# Sequence changes in a nanobody designed against the thioesterase YigI

The target is the medium/long-chain acyl-CoA thioesterase YigI from Bacillales: MKEQVQQLLDECLTGASDEDLLILKQLLEGVKRKKDNENGSIIGGIFAMDREVKDGNFEISIPITPVTHNSLQIVHGGVTATLVDSAMGTLANMVLPEGYGAVTTNLNIHYLAPGIGDRLTAHATVVHQGSKTIVVDGKVISSDGKIVAHSTGSFFIFKKKR

The starting binder is a nanobody (VHH): EVQLVESGGGVVQPGGSLRLSCAASGFKSDPVATYWYRQAAGIERELIARINILGNTDYVDSVKGRFTISRDNSENTMYLQMNSLRAEDTGLYYCAAEAFLLKSGRFRLYWGQGTLVTVSS

Modelled complex:
């Protein structure tokens, strides 16, 4: 398997453009971040998710790169959805007691502007916490201050097995 | 390095009061939840109080109305005010804090060493 991976890498490097090299570098760094426990998921590692918790607020930001682009050279709508779902899901889990978790039951996203600029940041806030359900509000903002997406999510509360 | 150090335990008569403190150091961001546990001799630790990142509190029924968990973020200190103490409240009291590890995106629970509370006449 290592030889197959090396051969594929060599093929990707042959004749690579500057953009191709940037993509390859980011993908490999993403795997390394996961291996080094510097991001809890491969998706988080590949997108270089950077997290902040302060005063009951939670946000995740990512750089806008060719890895995040769709065919129109703007951030893919699925990347925006992944970012805001990650932010809302993490906050939903933060507010629960030890031994409990939350899973997404609904995610609704309104795309308001193209994802353009240097970074996207998803902000999450709790709207409602009941005994079985958490409702979270989400917003994705580009580094120039534009609102790229507005989201709502609902989460089911479950008790983790020990 | 993350450390939690409890203080304020001691001997008290039934009906008395104690205030436990938990000094936190080494956290890179505020804990997402803070807990107090107690352990009587020969019994498993019992969660008795929790306060989360939103300030929501929860208590086990046996302490509800008598104990108050609180947090002073400016002092990096958590408290448990214990009033109307009873003999069955005797035990070793631990604070615990749950951190969200910003780089890994994982939650981790940290423990103090415990402070002894004895309620006896």
């Amino acid at each position: 398997m290592k030889e197959q991976v090396q051969q594929l890498l060599d093929e990707c490097l042959t004749g690579a453009s500057d953009e191709d090299l940037l993509i390859l570098k980011q993908l490999l760094e993403g795997v390394k971040r996961k291996k080094d426990n510097e991001n809890g998921s491969i998706i988080g590692g590949i997108f270089a998710m950077d997290r902040e918790v302060k005063d009951g607020n939670f946000e995740i930001s990512i750089p806008i790169t060719p890895v995040t682009h769709n065919s129109l050279q703007i951030v893919h709508g699925g990347v925006t959805a992944t970012l805001v779902d990650s932010a809302m899901g993490t906050l939903a889990n933060m507010v629960l007691p030890e031994g409990y978790g939350a899973v997404t039951t609904n995610l609704n996203i309104h795309y308001l502007a193209p994802g353009i600029g240097d970074r996207l940041t998803a902000h999450a806030t709790v709207v409602h916490q009941g005994s079985k359900t958490i409702v979270v509000d989400g917003k994705v903002i580009s580094s120039d201050g534009k609102i790229v997406a507005h989201s709502t999510g609902s989460f089911f509360i479950f008790k983790k097995k020990r | 390095e993350v450390q939690l150090v409890e203080s304020g335990g001691g001997v008290v008569q039934p009906g008395g009061s104690l205030r436990l403190s938990c000094a936190a150091s080494g956290f890179k961001s505020d804990p997402v939840a803070t807990y107090w546990y107690r352990q009587a001799a020969g019994i498993e630790r019992e969660l008795i109080a929790r306060i989360n990142i939103l300030g929501n509190t929860d208590y086990v029924d046996s302490v509800k109305g008598r104990f108050t968990i609180s947090r002073d973020n400016s002092e990096n200190t958590m408290y448990l005010q214990m009033n109307s103490l009873r003999a069955e409240d005797t035990g070793l009291y631990y604070c615990a804090a749950e951190a969200f590890l910003l780089k890994s995106g994982r939650f981790r629970l940290y423990w103090g060493q415990g402070t002894l509370v004895t309620v006896s006449s």

The site on the target spans a charged strand and turn (Asp50 to Gly56), a loop (Asn37 to Gly40), a helix and the loop after it (Thr90 to Glu98), and nearby Val126, Gln129 and Lys160. All three of the nanobody's variable loops, CDR1, CDR2 and CDR3, touch this surface. Residues are numbered sequentially along each chain, not by an antibody scheme. All structures and binding effects described here are computed, not measured.

## 1. Asn56→Arg

The Asn56→Arg variant is predicted to bind no differently from the parent sequence, meaning the best design so far. In CDR2, Asn56 only grazes target Gln129, whereas the longer arginine forms a hydrogen bond with it. The bond brings no evident benefit, and the mutation is not kept.

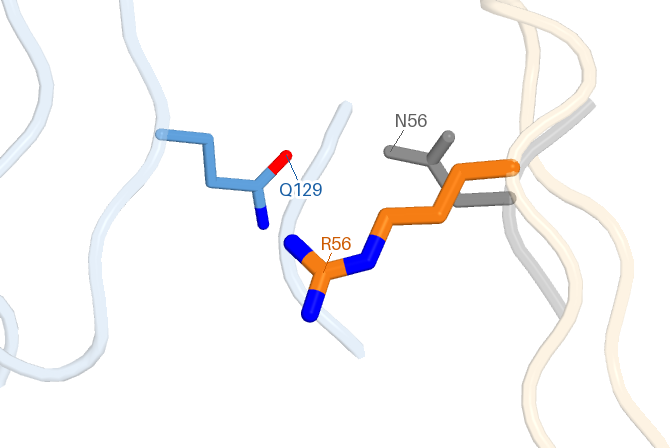
Asn56→Arg beside target Gln129, with the old side chain in gray, the new one in orange and the target in blue. In every panel, a dashed line is a polar contact in that particular model; some don't hold up in repeat predictions, and the text doesn't count them.

## 2. Leu102→Gly

The Leu102→Gly variant's predicted engagement with the target intensifies, and it becomes the parent sequence. In CDR3, Leu102 lies against target Arg51 and Glu52, and its backbone hydrogen-bonds to Arg51. Glycine makes no stable contact, but the binder shifts position. Binder Ser29 and Asp30 now hydrogen-bond to the backbone of target Val53, and binder Glu98 no longer sits near the like-charged target Glu98. The gain may come from this reseating, which a smaller, more flexible residue could permit.

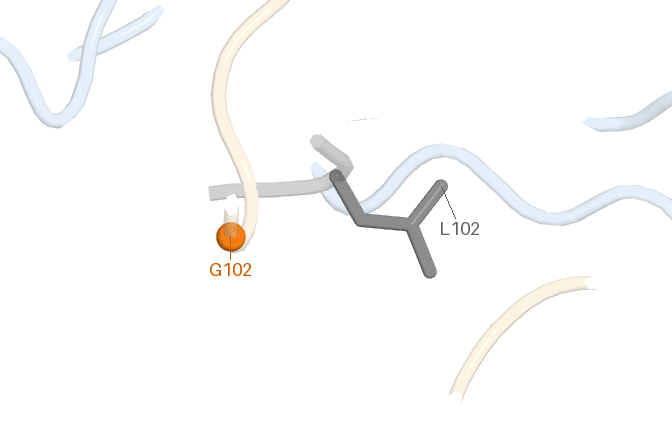
Leu102→Gly, with the old binder overlaid on the new pose and no target residue near enough to draw.

## 3. Asn56→Arg

As a variant of the new parent sequence, Asn56→Arg is modelled as an about equally effective binder. Arginine again turns a marginal contact with target Gln129 into a hydrogen bond, whose value may be offset by the cost of ordering a long side chain. Asn56 stays.

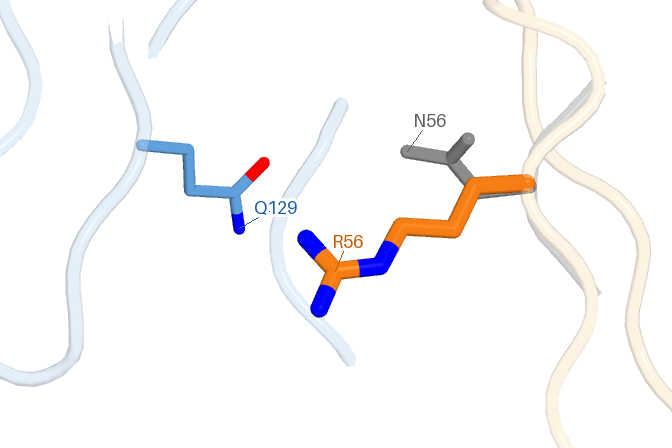
Asn56→Arg, shown with target Gln129.

## 4. Glu98→Arg + Lys103→Arg

The Glu98→Arg + Lys103→Arg variant is predicted to be a stronger binder than the parent sequence, and both CDR3 mutations are carried forward. Binder Glu98 has no lasting partner, while Arg98 forms a salt bridge with target Glu98. Binder Lys103 rests against target Asp50; Arg103 instead bonds through its backbone to target Arg51 and approaches the like-charged target Arg33. The new salt bridge is the more plausible source of the gain, but neither mutation is tested alone.

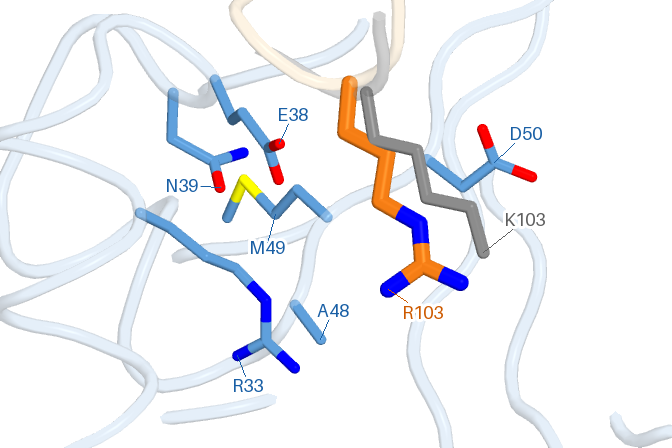
Lys103→Arg among target Arg33, Glu38, Asn39 and Asp50.

## 5. Ser29→Asp

With Ser29→Asp, computed engagement with the target strengthens, and the mutation joins the parent sequence. In CDR1, Ser29 hydrogen-bonds to the backbone of target Val53. Aspartate keeps that bond, packs against the valine and adds a salt bridge to target Arg51, so a short acidic side chain appears well matched to this strand. Elsewhere, binder Arg98 gains a hydrogen bond to the backbone of target Leu96, and the backbone of binder Gly102 gains one to target Arg51.

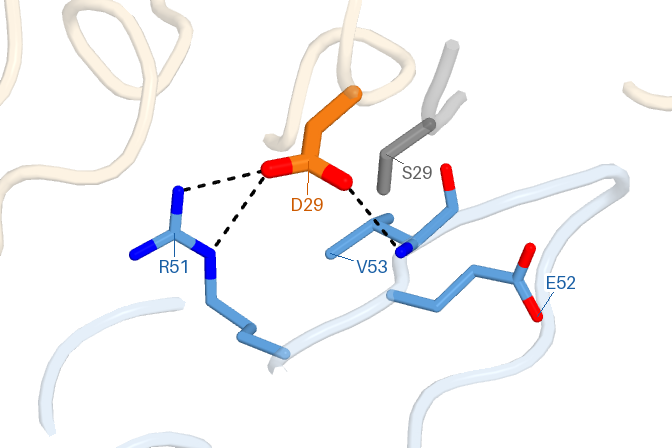
Ser29→Asp next to target Arg51, Glu52 and Val53.

## 6. Asn56→Arg

Applied to this parent sequence, Asn56→Arg is expected to give a similarly effective binder. Here both asparagine and arginine merely brush target Gln129, leaving the interface essentially unchanged. The mutation is not adopted.

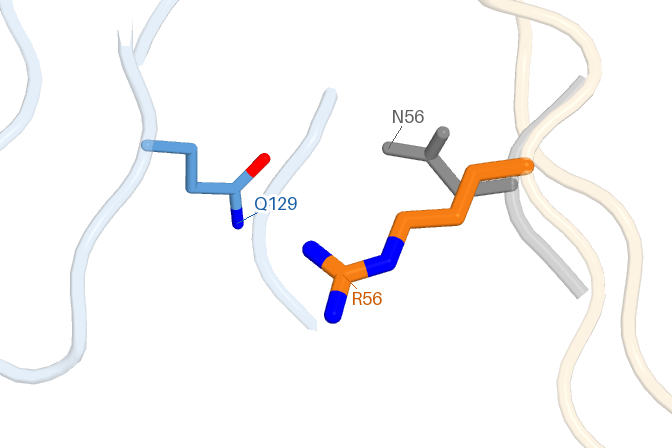
Asn56→Arg and the neighbouring target residue Gln129.

## 7. Gly105→Pro

The Gly105→Pro variant is about level with the parent sequence in predicted binding. In CDR3, Gly105 lightly touches target Gly40 and Arg51, while proline settles against target Asn39 and Gly40. Binder Arg98 also loses its proximity to the like-charged target Lys160. The loop seems to accept the rigid ring without profiting from it, and glycine is retained.

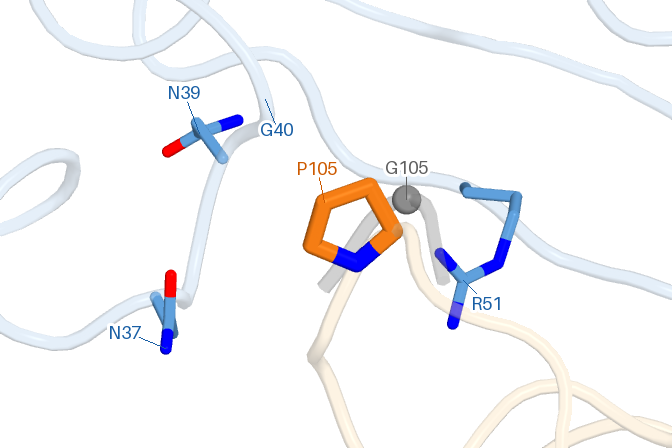
Gly105→Pro near target Asn37, Asn39, Gly40 and Arg51.

## 8. Asp30→Lys

The Asp30→Lys variant's modelled engagement with the target fades sharply, and the design is discarded. In CDR1, Asp30 pairs backbone to backbone with target Val53, lies against target Val53 and Lys54, and hydrogen-bonds to the backbone of target Asp55. Lysine retains only a faint contact with Val53, and binder Asp29 loses its hold on that residue too. Although a positive charge near target Asp55 looks attractive, the fit along the strand apparently matters more.

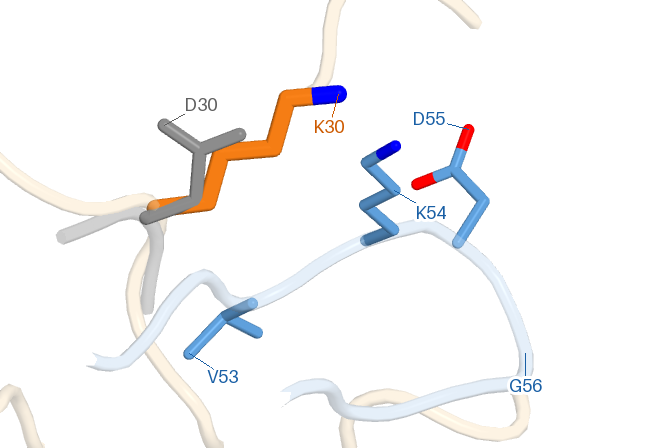
Asp30→Lys alongside target Val53, Lys54, Asp55 and Gly56.

## 9. Ser104→Tyr

As a variant of the parent sequence, Ser104→Tyr is predicted to be a far weaker binder, so serine stays. This CDR3 position keeps its backbone hydrogen bond to target Arg51, and the ring adds packing against target Arg33, Asn39 and Met49. However, packing is lost between binder Asp29 and target Val53, and between binder Arg103 and target Glu38. Making room for the ring may disturb the wider fit, though the contacts do not fully explain so large a drop.

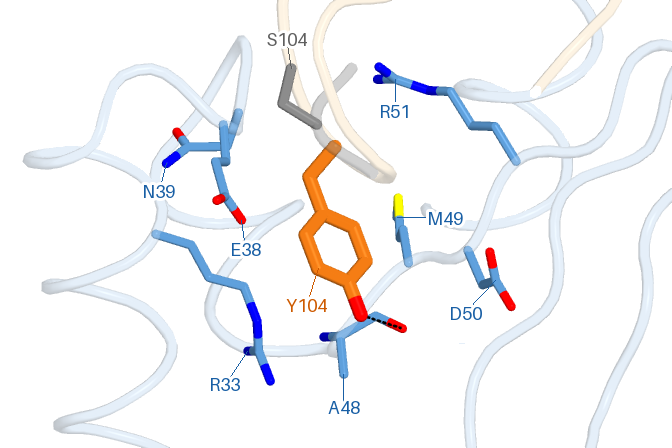
Ser104→Tyr with target Arg33, Asn39, Met49 and Arg51, the old binder overlaid on the new pose.

## 10. Leu54→Ile + Leu109→Phe

The Leu54→Ile + Leu109→Phe variant is computed to bind much more weakly than the parent sequence, and neither mutation is kept. In CDR2, isoleucine covers target Val95 and Val126 as leucine does, and in CDR3 either residue at position 109 scarcely reaches target Glu98. The losses lie elsewhere, including the salt bridge from binder Asp29 to target Arg51 and the bond from binder Arg98 to target Leu96. Altered side-chain shape may disturb these contacts indirectly, but the effect cannot be assigned to one mutation.

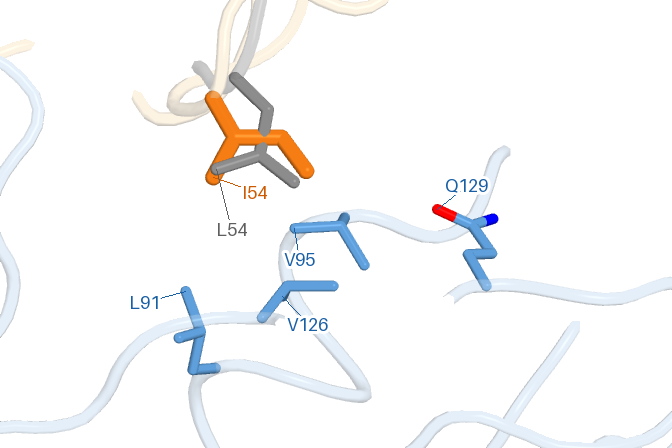
Leu54→Ile facing target Leu91, Val95, Val126 and Gln129.

## 11. Phe100→Val + Gly102→Val

With Phe100→Val + Gly102→Val, predicted engagement falls steeply, and the parent sequence stands. In CDR3, Phe100 bridges the target's strand (Arg51, Val53) and helix (Thr90, Met94), while the Gly102 backbone bonds to target Arg51. The variant cannot be placed reliably on the target, so its contacts are unknown. Loss of the large ring, a branched residue in place of glycine, or both could be responsible.

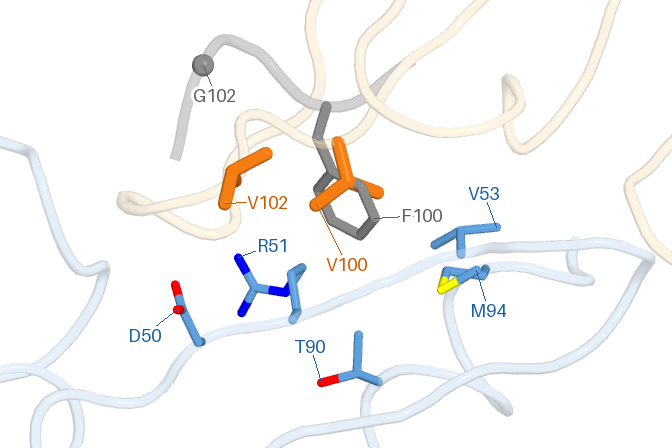
Phe100→Val + Gly102→Val with target Asp50, Arg51, Val53, Thr90 and Met94.

## 12. Asp30→Gln + Leu54→Thr

Relative to the parent sequence, Asp30→Gln + Leu54→Thr is modelled as a much weaker binder and is set aside. Binder Gln30 preserves the hydrogen bonds to the backbones of target Val53 and Asp55 and removes the like-charge pairing. The smaller, more polar binder Thr54 largely gives up leucine's packing against target Val95 and Val126. That hydrophobic loss is a reasonable explanation, although the two mutations are not separated.

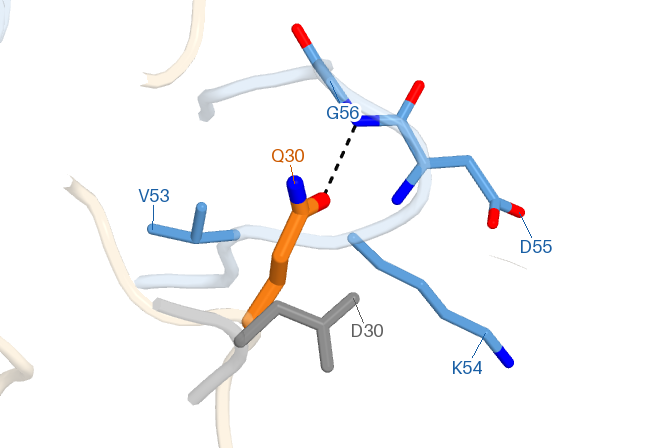
Asp30→Gln beside target Val53, Lys54, Asp55 and Gly56.

## 13. Phe100→Tyr

The Phe100→Tyr variant is predicted to be a far weaker binder than the parent sequence, and phenylalanine stays. Tyrosine still meets target Arg51, Val53 and Met94 but loses Thr90. Binder Phe107 also parts from target Asn93, and binder Arg98 loses its bond to target Leu96. The only chemical difference is a hydroxyl group, which suggests that this spot has little room for a polar tip on the ring.

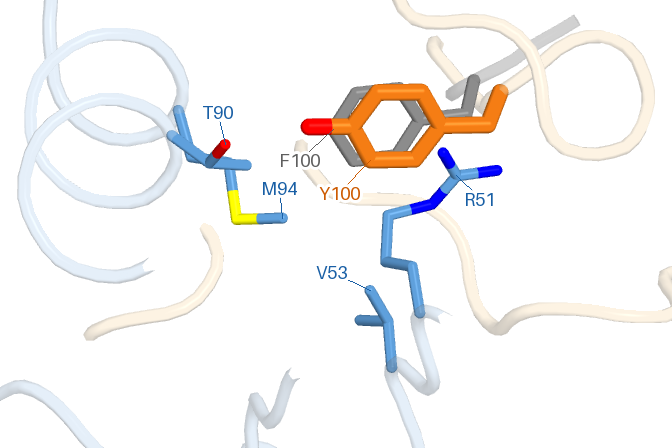
Phe100→Tyr among target Arg51, Val53, Thr90 and Met94.

## 14. Arg103→His

The Arg103→His variant's engagement with the target is expected to remain steady, and the parent sequence is unchanged. In the current parent, binder Arg103 lies against target Glu38 and forms a salt bridge with target Asp50, whereas histidine only skims target Asn37 and Arg51. Meanwhile, target Glu98 gains a hydrogen bond from binder Tyr35 and a salt bridge from binder Arg50, which may compensate.

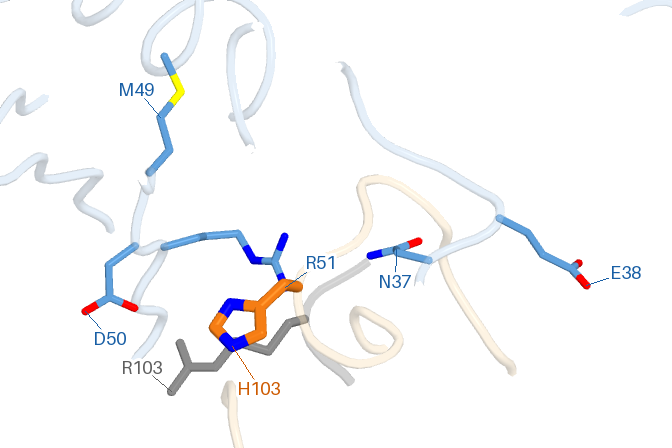
Arg103→His near target Asn37, Glu38, Asp50 and Arg51.

## 15. Arg50→Phe + Arg98→Tyr

As a variant of the parent sequence, Arg50→Phe + Arg98→Tyr is computed to be a far weaker binder and is dropped. Arg50 in CDR2 hardly contacts target Pro97, but binder Arg98 bonds to the backbone of target Leu96 and rests against target Glu98. No dependable binding geometry emerges for the variant. Replacing two positive charges with aromatic rings near a target glutamate may remove useful attraction, though each mutation's share is unknown.

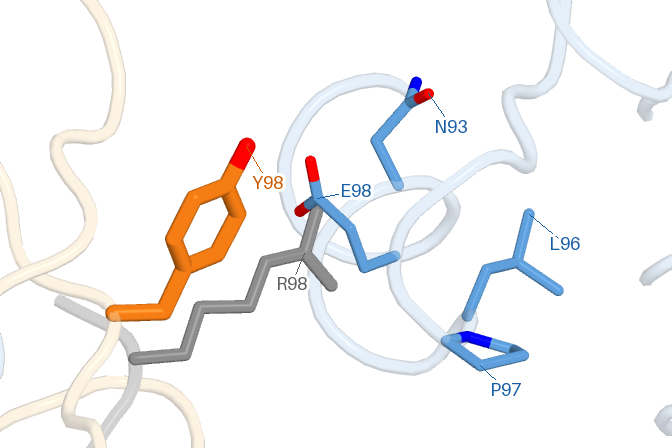
Arg98→Tyr with target Asn93, Leu96, Pro97 and Glu98.

## The final design

Design 5 is the best overall, combining Ser29→Asp + Glu98→Arg + Leu102→Gly + Lys103→Arg: EVQLVESGGGVVQPGGSLRLSCAASGFKDDPVATYWYRQAAGIERELIARINILGNTDYVDSVKGRFTISRDNSENTMYLQMNSLRAEDTGLYYCAARAFLGRSGRFRLYWGQGTLVTVSS

It is predicted to bind far better than the starting nanobody, with moderate confidence in the modelled interface.

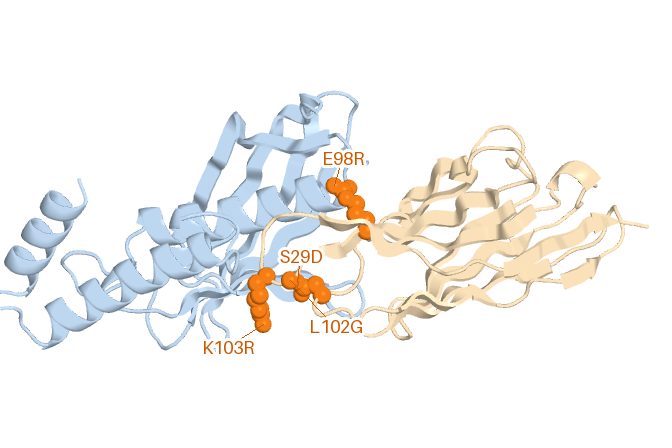
The whole final complex, with the target in pale blue, the binder in pale orange and side chains that differ from the start as orange spheres.

## What this target wants from a binder

Along the target's strand and turn from Arg51 to Asp55, the predictions favor short acidic residues in CDR1. Binder Asp29 pairs with the arginine, and both Asp29 and Asp30 hydrogen-bond to the target backbone. Glycine is preferred to leucine at binder position 102, perhaps because it lets the binder settle into this arrangement.

The hydrophobic contacts centre on binder Phe100, which spans strand and helix, with binder Val32, Ile53 and Phe107 also meeting target Met94. Leucine at binder position 54 appears to suit target Val95 and Val126, and arginine at binder position 98 appears to suit the loop around target Glu98, though both inferences rest on paired mutations. Binder positions 56, 103 and 105 tolerate the single substitutions tried, without predicted gain.

The predictions argue against lysine at binder position 30 and tyrosine at 100 or 104 and, less directly, against replacing Leu54 or Arg98. They favor preserving the strand pairing and hydrophobic fit over adding contacts at the edges.